Much of this site on the macroglobulin domain-containing protein of a Methanosarcinales archaeon is beta strand, with greasy side chains lying among charged ones. A binder has to cover the nonpolar surface while finding partners for the backbone groups and charges that it takes out of water. All structures and binding outcomes here come from computation, not measurement.

The target sequence: MREYDAGETAYIEIETRDKYDDLVDPSSVTIDIFDTNGNKVSTGSAARKGTGNYFYTYTIPATAVSASTYTAKATVINSSDFVTIKRARFKVRR

The starting minibinder, 64 residues long: MEEEYRVYSSPNFEFDDEEINYPLVEGFTIEEGEEVWDAYGLPKNMKNKEEFRRALEEYRRRKR

Backbone model:
């Protein structure tokens, strides 16, 4: 599990590939960030850094509670209208 | 029949192993698809849009 200090910027990165493991661009990539209580604290489209490579940044509030856990949810829709959802957790160190 | 076309998460950012995959069905939201997937434990290779549509319709009936 990745750890960050309060006030630090989490860098969320995703690769999108087809069934042949080739990098492909999907129709959309949406990132949602949830705090430890399940509240959505950030949402937006991931920025494209290259074919099948997307990123999203979230700056953890300086007031974030130590040891609290955040969830990054990636929602990807491909050109064949298939939805893929994956989650990652990250933690506030201090 | 339909060619499987999936988008996979990056190995460069450590996402949880669990992955939710389902076809987008016109008239239903992404959230509804996720809820149905969780409730019914869909098979990993589920690409049948009509089968998923039936599950979505059943889910809406239960919520009414």
């Amino acid at each position: 599990m990745r750890e960050y200090d309060a006030g630090e910027t989490a860098y969320i990165e995703i690769e999108t590939r087809d069934k042949y493991d080739d990098l492909v661009d999907p129709s959309s990539v949406t990132i949602d960030i949830f705090d430890t209580n399940g509240n959505k604290v950030s949402t937006g489209s991931a920025a494209r850094k290259g074919t099948g490579n997307y990123f999203y940044t979230y700056t953890i509030p300086a007031t974030a509670v130590s040891a609290s856990t955040y969830t990054a949810k990636a929602t990807v829709i491909n050109s064949s209208d298939f939805v893929t959802i994956k989650r990652a957790r990250f933690k506030v160190r201090r | 029949m339909e060619e499987e076309y999936r988008v996979y998460s990056s190995p460069n950012f450590e996402f949880d192993d669990e992955e939710i995959n389902y076809p987008l069905v016109e008239g239903f939201t992404i959230e509804e698809g996720e809820e149905v997937w969780d409730a019914y434990g869909l098979p990993k290779n589920m690409k049948n849009k009509e089968e998923f549509r039936r599950a979505l319709e059943e889910y809406r009936r239960r919520k009414r």

Every substitution is made in the binder, and each design is built on and compared with the baseline, the best design so far.

The first design combines V7->E and E19->P. Binder V7 rests on target V76, while E19 lies against target T84 and K86. Together, the substitutions render the binder less sticky in the prediction. No reliable pose emerges, but a charge beside valine and a proline's restricted backbone are both plausible costs. The starting design remains the baseline.

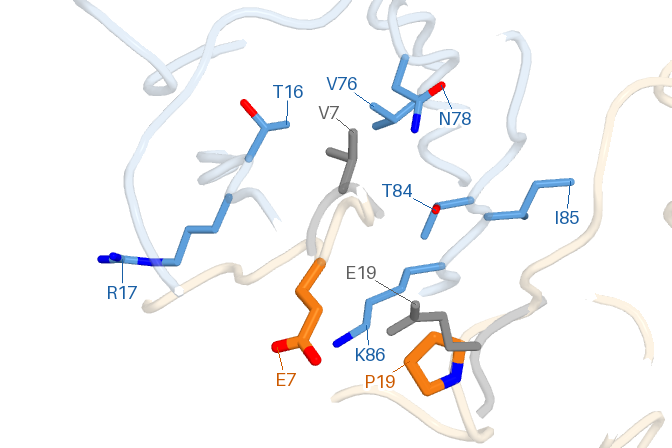
V7->E and E19->P near target V76, T84 and K86, with old side chains gray, new ones orange and target residues blue. Throughout, dashed lines are the polar contacts of just the one model drawn; only those that persist from model to model count as bonds in the text.

Next come S10->I and I20->E. Binder S10 touches target E13 and I14, and the strand residue I20 meets target I85 through both backbone hydrogen bonding and packing. With these substitutions, the binder is expected to bind less tightly. Its placement is uncertain, though glutamate would be a poor replacement in a contact between isoleucines.

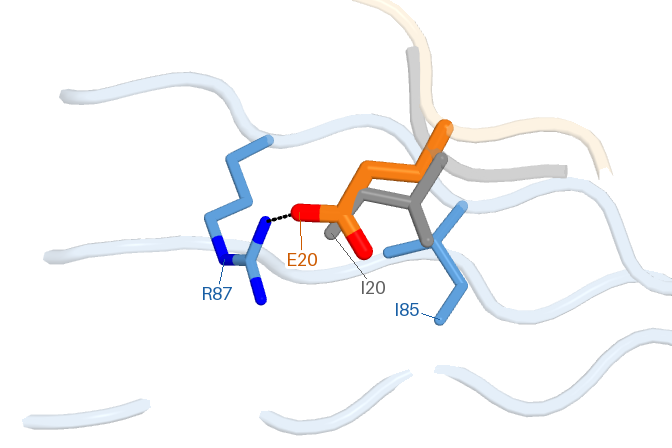
I20->E beside target I85 and R87.

P23->F and I30->F enlarge a strand residue lying on target F82 and a helix residue lying on target I77 and V83. If you make both, predicted binding goes down sharply. There is no dependable structure to inspect; perhaps the rings need more room than these positions offer.

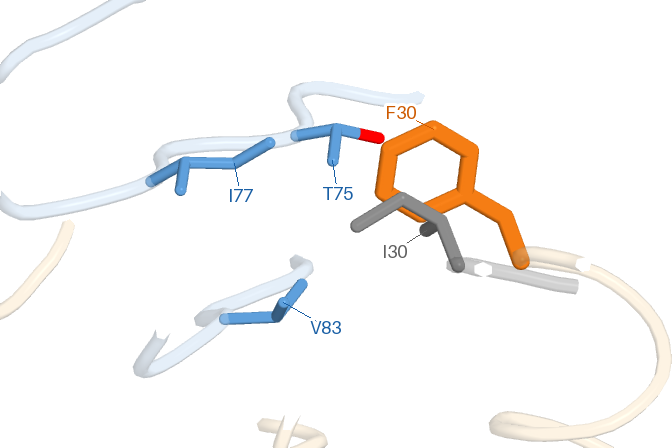
I30->F with target T75, I77 and V83.

E2->S and S9->G both fall in loops. Binder E2 has no steady partner, and S9 hydrogen bonds to target K86. My read of the prediction is a probable gain in affinity. S2 now lies against target F82, G9 grazes target E13, and binder S10 gains a hydrogen bond to that glutamate, although binder F13 leaves target R2. Glycine may let the loop settle differently, but either substitution could be responsible. Both enter the baseline.

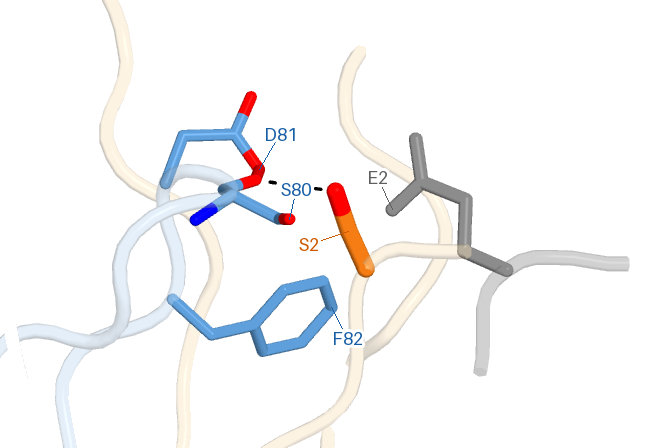
E2->S near target S80, D81 and F82, with the old binder laid onto the new pose.

Y8->F removes a hydroxyl and E34->D shortens an acid. Binder Y8 pairs with the backbone of target E15 and leans on target R17. From the helix, E34 forms salt bridges with target K73 and R87 and packs against K73 and I85. The pair leaves the modelled binder less sticky. F8 keeps its contacts, whereas D34 keeps the bridges but loses the packing, and binder I20 also stops packing against target I85. Poorer coverage of that isoleucine may be the cost.

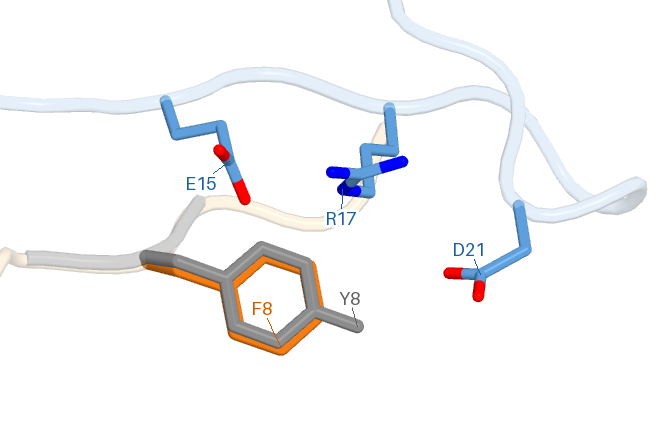
Y8->F beside target E15, R17 and D21.

Now consider Y5->I, N21->T and I30->P. The loop residue Y5 touches target D18, V24, P26 and N78, and both its backbone and binder N21 hydrogen bond to target T84. I30 covers target I77 and V83. With all three, the binder is expected to bind more tightly. I5 trades target D18 for T16 and V76, T21 keeps its hydrogen bond and adds target F82, and P30 retains only target V83. Isoleucine may fit the partly nonpolar patch better, and threonine generally suits strands, but their contributions cannot be separated. All three carry forward.

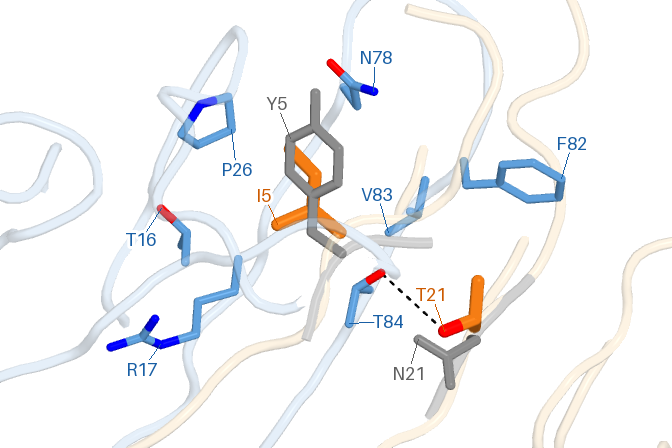
Y5->I and N21->T among target T16, P26, N78, F82 and T84.

M1->F accompanies E34->D in the next design. Binder M1 has no consistent contact, while E34 bridges target K73 and R87 and touches I85. Make these substitutions and computed binding goes down. F1 finds no partner, D34 keeps the same partners, and binder P30 loses target V83. The shorter acid may tug the helix out of position.

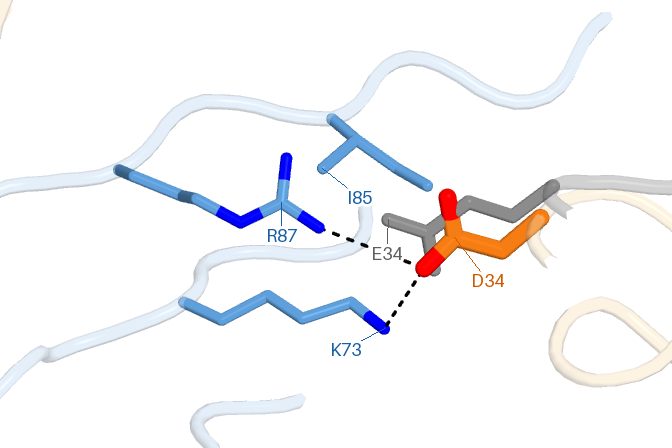
E34->D with target K73, I85 and R87.

P23->N changes a residue that only brushes target D81 and F82, and E34->M removes the charge facing target K73 and R87. I read this prediction as probably a large loss in affinity. N23 contacts target F82 and M34 still covers target I85, but the salt bridges from position 34 vanish. Their loss is a likely cause, even though binder D17 now pairs with target R87.

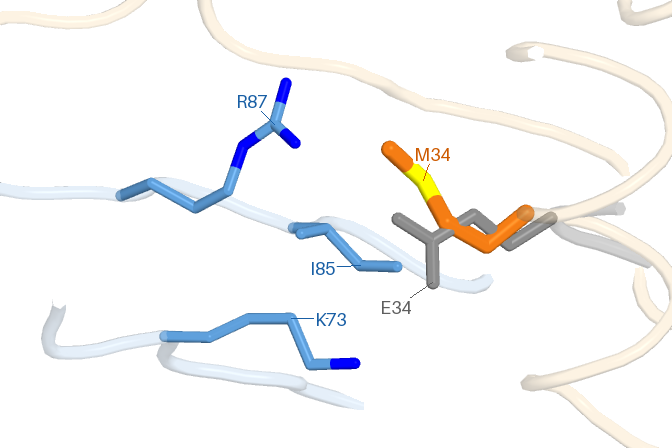
E34->M beside target K73, I85 and R87.

E19->L and E34->I replace two acids with hydrocarbon, one beside target T84 and K86, the other at target K73, I85 and R87. They render the binder far less sticky, according to the calculation. No trustworthy pose results, but removing acids from beside basic target residues plausibly sacrifices electrostatic attraction.

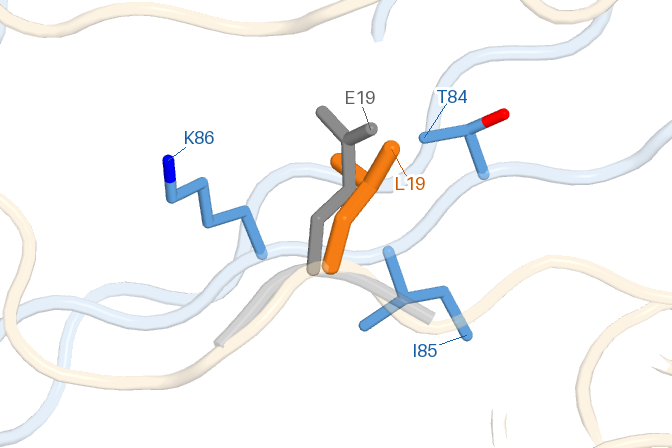
E19->L near target T84, I85 and K86.

I5->M and F15->E alter two well-packed loop residues. I5 sits among target T16, V24, P26, V76 and N78, and F15 covers target I12, I14, A74 and K86 through A88. With this pair, the binder is expected to bind about as tightly. M5 loses the two valines and the new glutamate has no steady contact, but binder F13 picks up target A74, K86 and R87. The neighboring ring appears to stand in for the missing one. The baseline is unchanged.

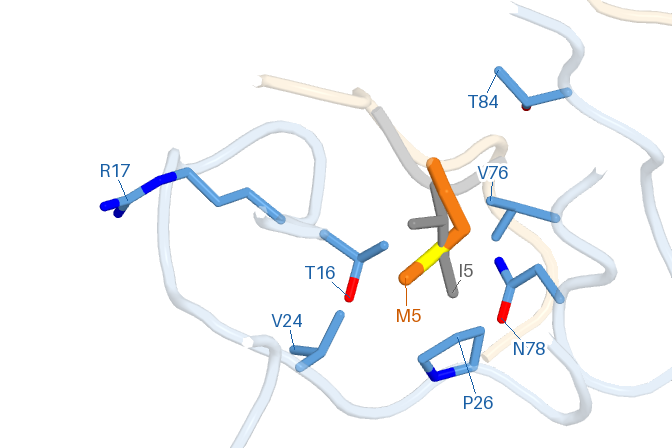
I5->M among target T16, V24, P26, V76 and N78.

F15->V shrinks that same broadly packed ring, while E34->N neutralizes the partner of target K73 and R87. If you make both, predicted binding falls steeply. V15 reaches only target K86 and A88, and N34 keeps target I85 but offers just a hydrogen bond to R87 in place of the bridges. Since losing F15 can be tolerated, the missing charge is the stronger suspect, although binder F13 does not fill in here.

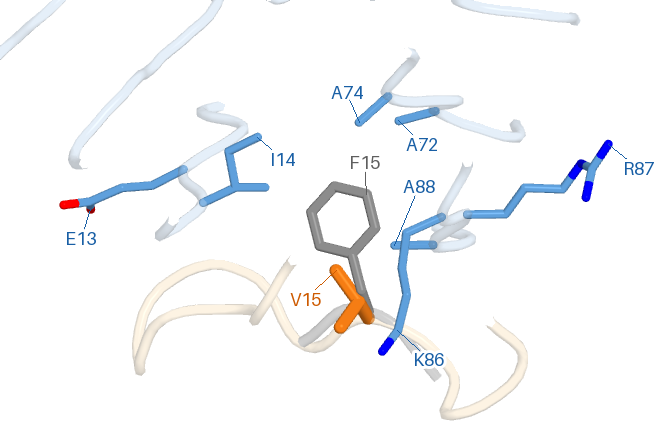
F15->V with target I14, A74, K86 and A88.

E19->F places a ring where glutamate meets target T84 and K86, and E34->D again shortens the acid at target K73, I85 and R87. My read is probably a large loss in predicted affinity. F19 touches only target K86, while D34 keeps its partners. These modest contact changes do not explain the size of the drop.

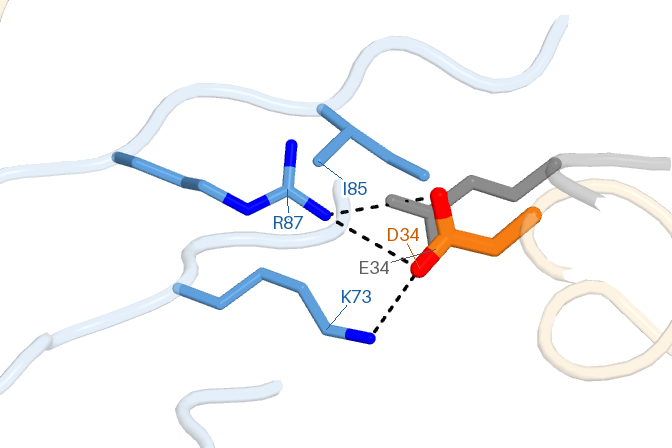
E34->D shown against target K73, I85 and R87.

Y22->F and L24->K lie in and just beyond the binder's second strand. Y22 packs against target V83 and I85, L24 touches target S80 and V83, and their backbones pair with target V83 and D81, respectively. These substitutions make the modelled binder stickier. F22 preserves the tyrosine's contacts, K24 exchanges target S80 for I77, and binder P30 moves from target V83 to T75. Binder E31 also approaches the like-charged target D32. A ring without a hydroxyl may suit this greasy patch, and lysine can pack with its stem while perhaps benefiting from the acidic target D81. Both join the baseline.

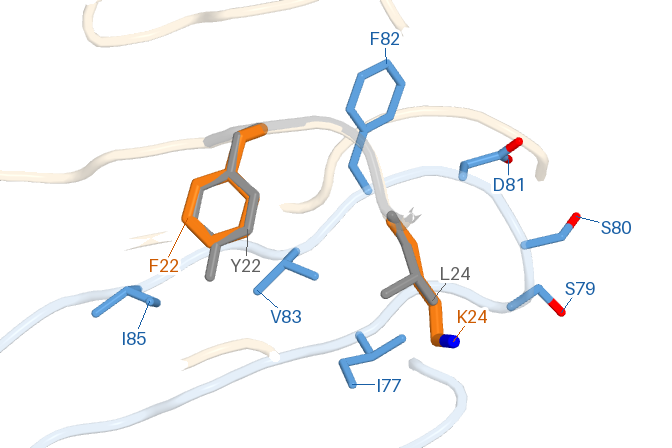
Y22->F and L24->K near target I77, D81, V83 and I85.

M1->Q and E3->L change the binder's N terminus. The M1 backbone hydrogen bonds to target N78, while E3 makes a salt bridge with target K19 and backbone hydrogen bonds to target N78 and D81. With both, the binder is expected to bind about as tightly. Q1 has no stable contact and L3 keeps only the bond to N78, suggesting that the lost interactions contribute little. The baseline stays.

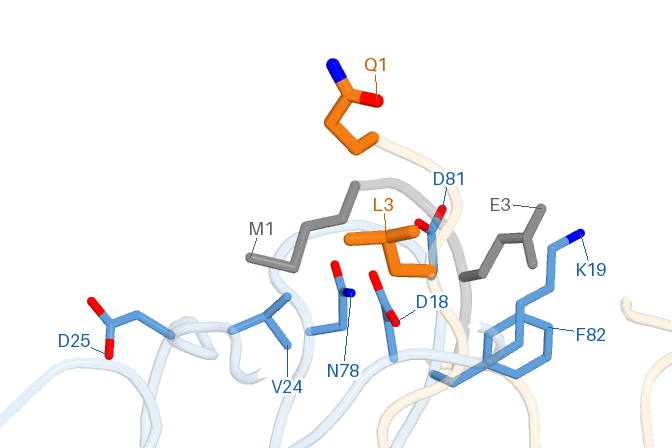
M1->Q and E3->L near target K19, N78 and D81.

E3->L now comes with E4->K, replacing the partner of target K19 and an acid resting on target F82. Make this pair and predicted binding goes down. The pose shifts, both new residues only skim the target, and binder I5 leaves target T16, V24 and P26 while gaining K86. Dislodging I5 may account for the loss.

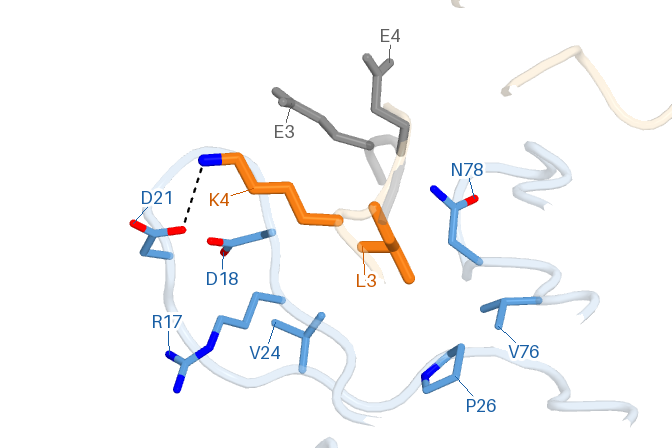
E3->L and E4->K near target V24, P26 and V76, with the old binder laid onto the new pose.

E4->K is then paired with V7->I. Binder E4 contacts target F82, and V7 packs against target I14, V76 and K86. My read of this prediction is probably no real difference. K4 makes only glancing contacts, while I7 adds target A74, T84 and I85, so more contact need not mean a better design. E3->L and E4->K each appear tolerable in other company, which hints that their combination is the problem. The baseline holds.

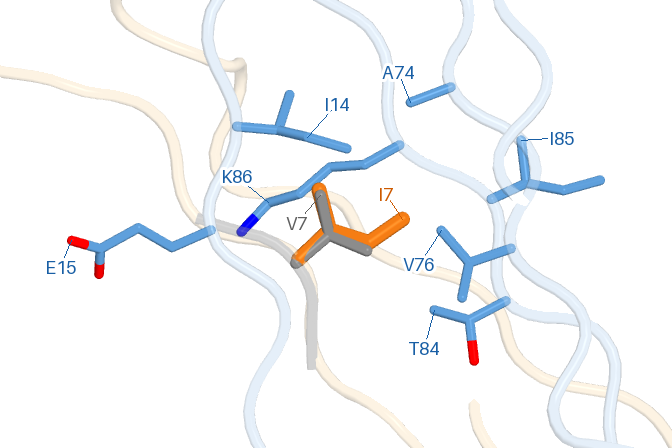
V7->I among target I14, A74, V76, T84 and K86.

E3->Y replaces the acid paired with target K19, and F22->L replaces the ring on target V83 and I85. Together they render the binder far less sticky in the prediction. Y3 keeps only a backbone hydrogen bond to target N78, and L22 keeps its strand pairing but loses its packing. Because the K19 bridge appears dispensable in an earlier design, the missing ring is the likelier cause, though tyrosine may add its own penalty.

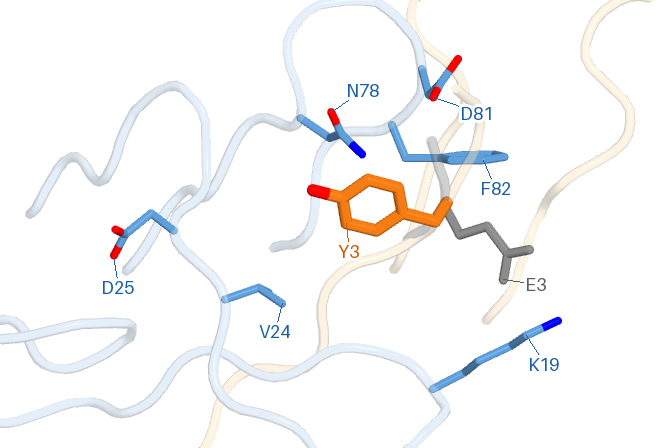
E3->Y near target K19, N78 and D81.

The best design overall carries E2->S, Y5->I, S9->G, N21->T, Y22->F, L24->K and I30->P. It is predicted to bind far better than the start, with a confidently modelled interface.

Its sequence: MSEEIRVYGSPNFEFDDEEITFPKVEGFTPEEGEEVWDAYGLPKNMKNKEEFRRALEEYRRRKR

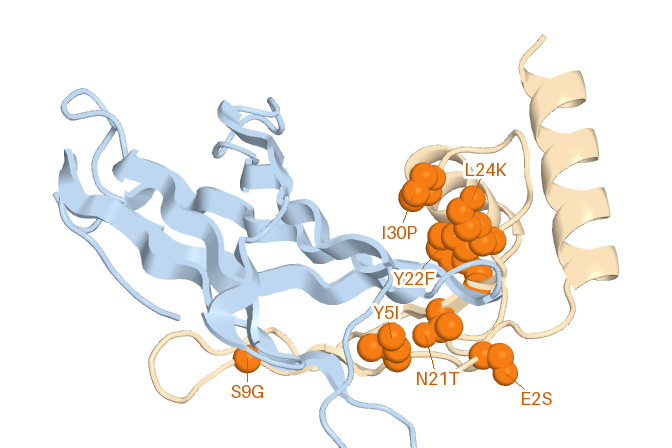
The whole final complex, with the target pale blue, the binder pale orange and side chains that differ from the start as orange spheres.

The predictions favor a binder that pairs its backbone with the target in two places: binder R6 and Y8 along target R17 and E15, and binder D16, I20, F22 and K24 along target R87, I85, V83 and D81. On that framework they favor branched nonpolar side chains at binder positions 5, 7 and 20, threonine at 21, phenylalanine at 22 and a long side chain such as lysine at 24. A ring from binder position 13 or 15 should cover the patch around target A74 and A88. These preferences are inferences, since every design changes more than one residue.

The most consistent preference is for glutamate at binder position 34, reaching target K73 and R87 across I85; every design that shortens or neutralizes it is predicted to fare worse. The predictions also favor keeping binder E19 beside target K86. They argue against acids at binder positions 7 and 20, rings at both 23 and 30, a smaller side chain at 22, and replacing the acids at 3 and 4 together.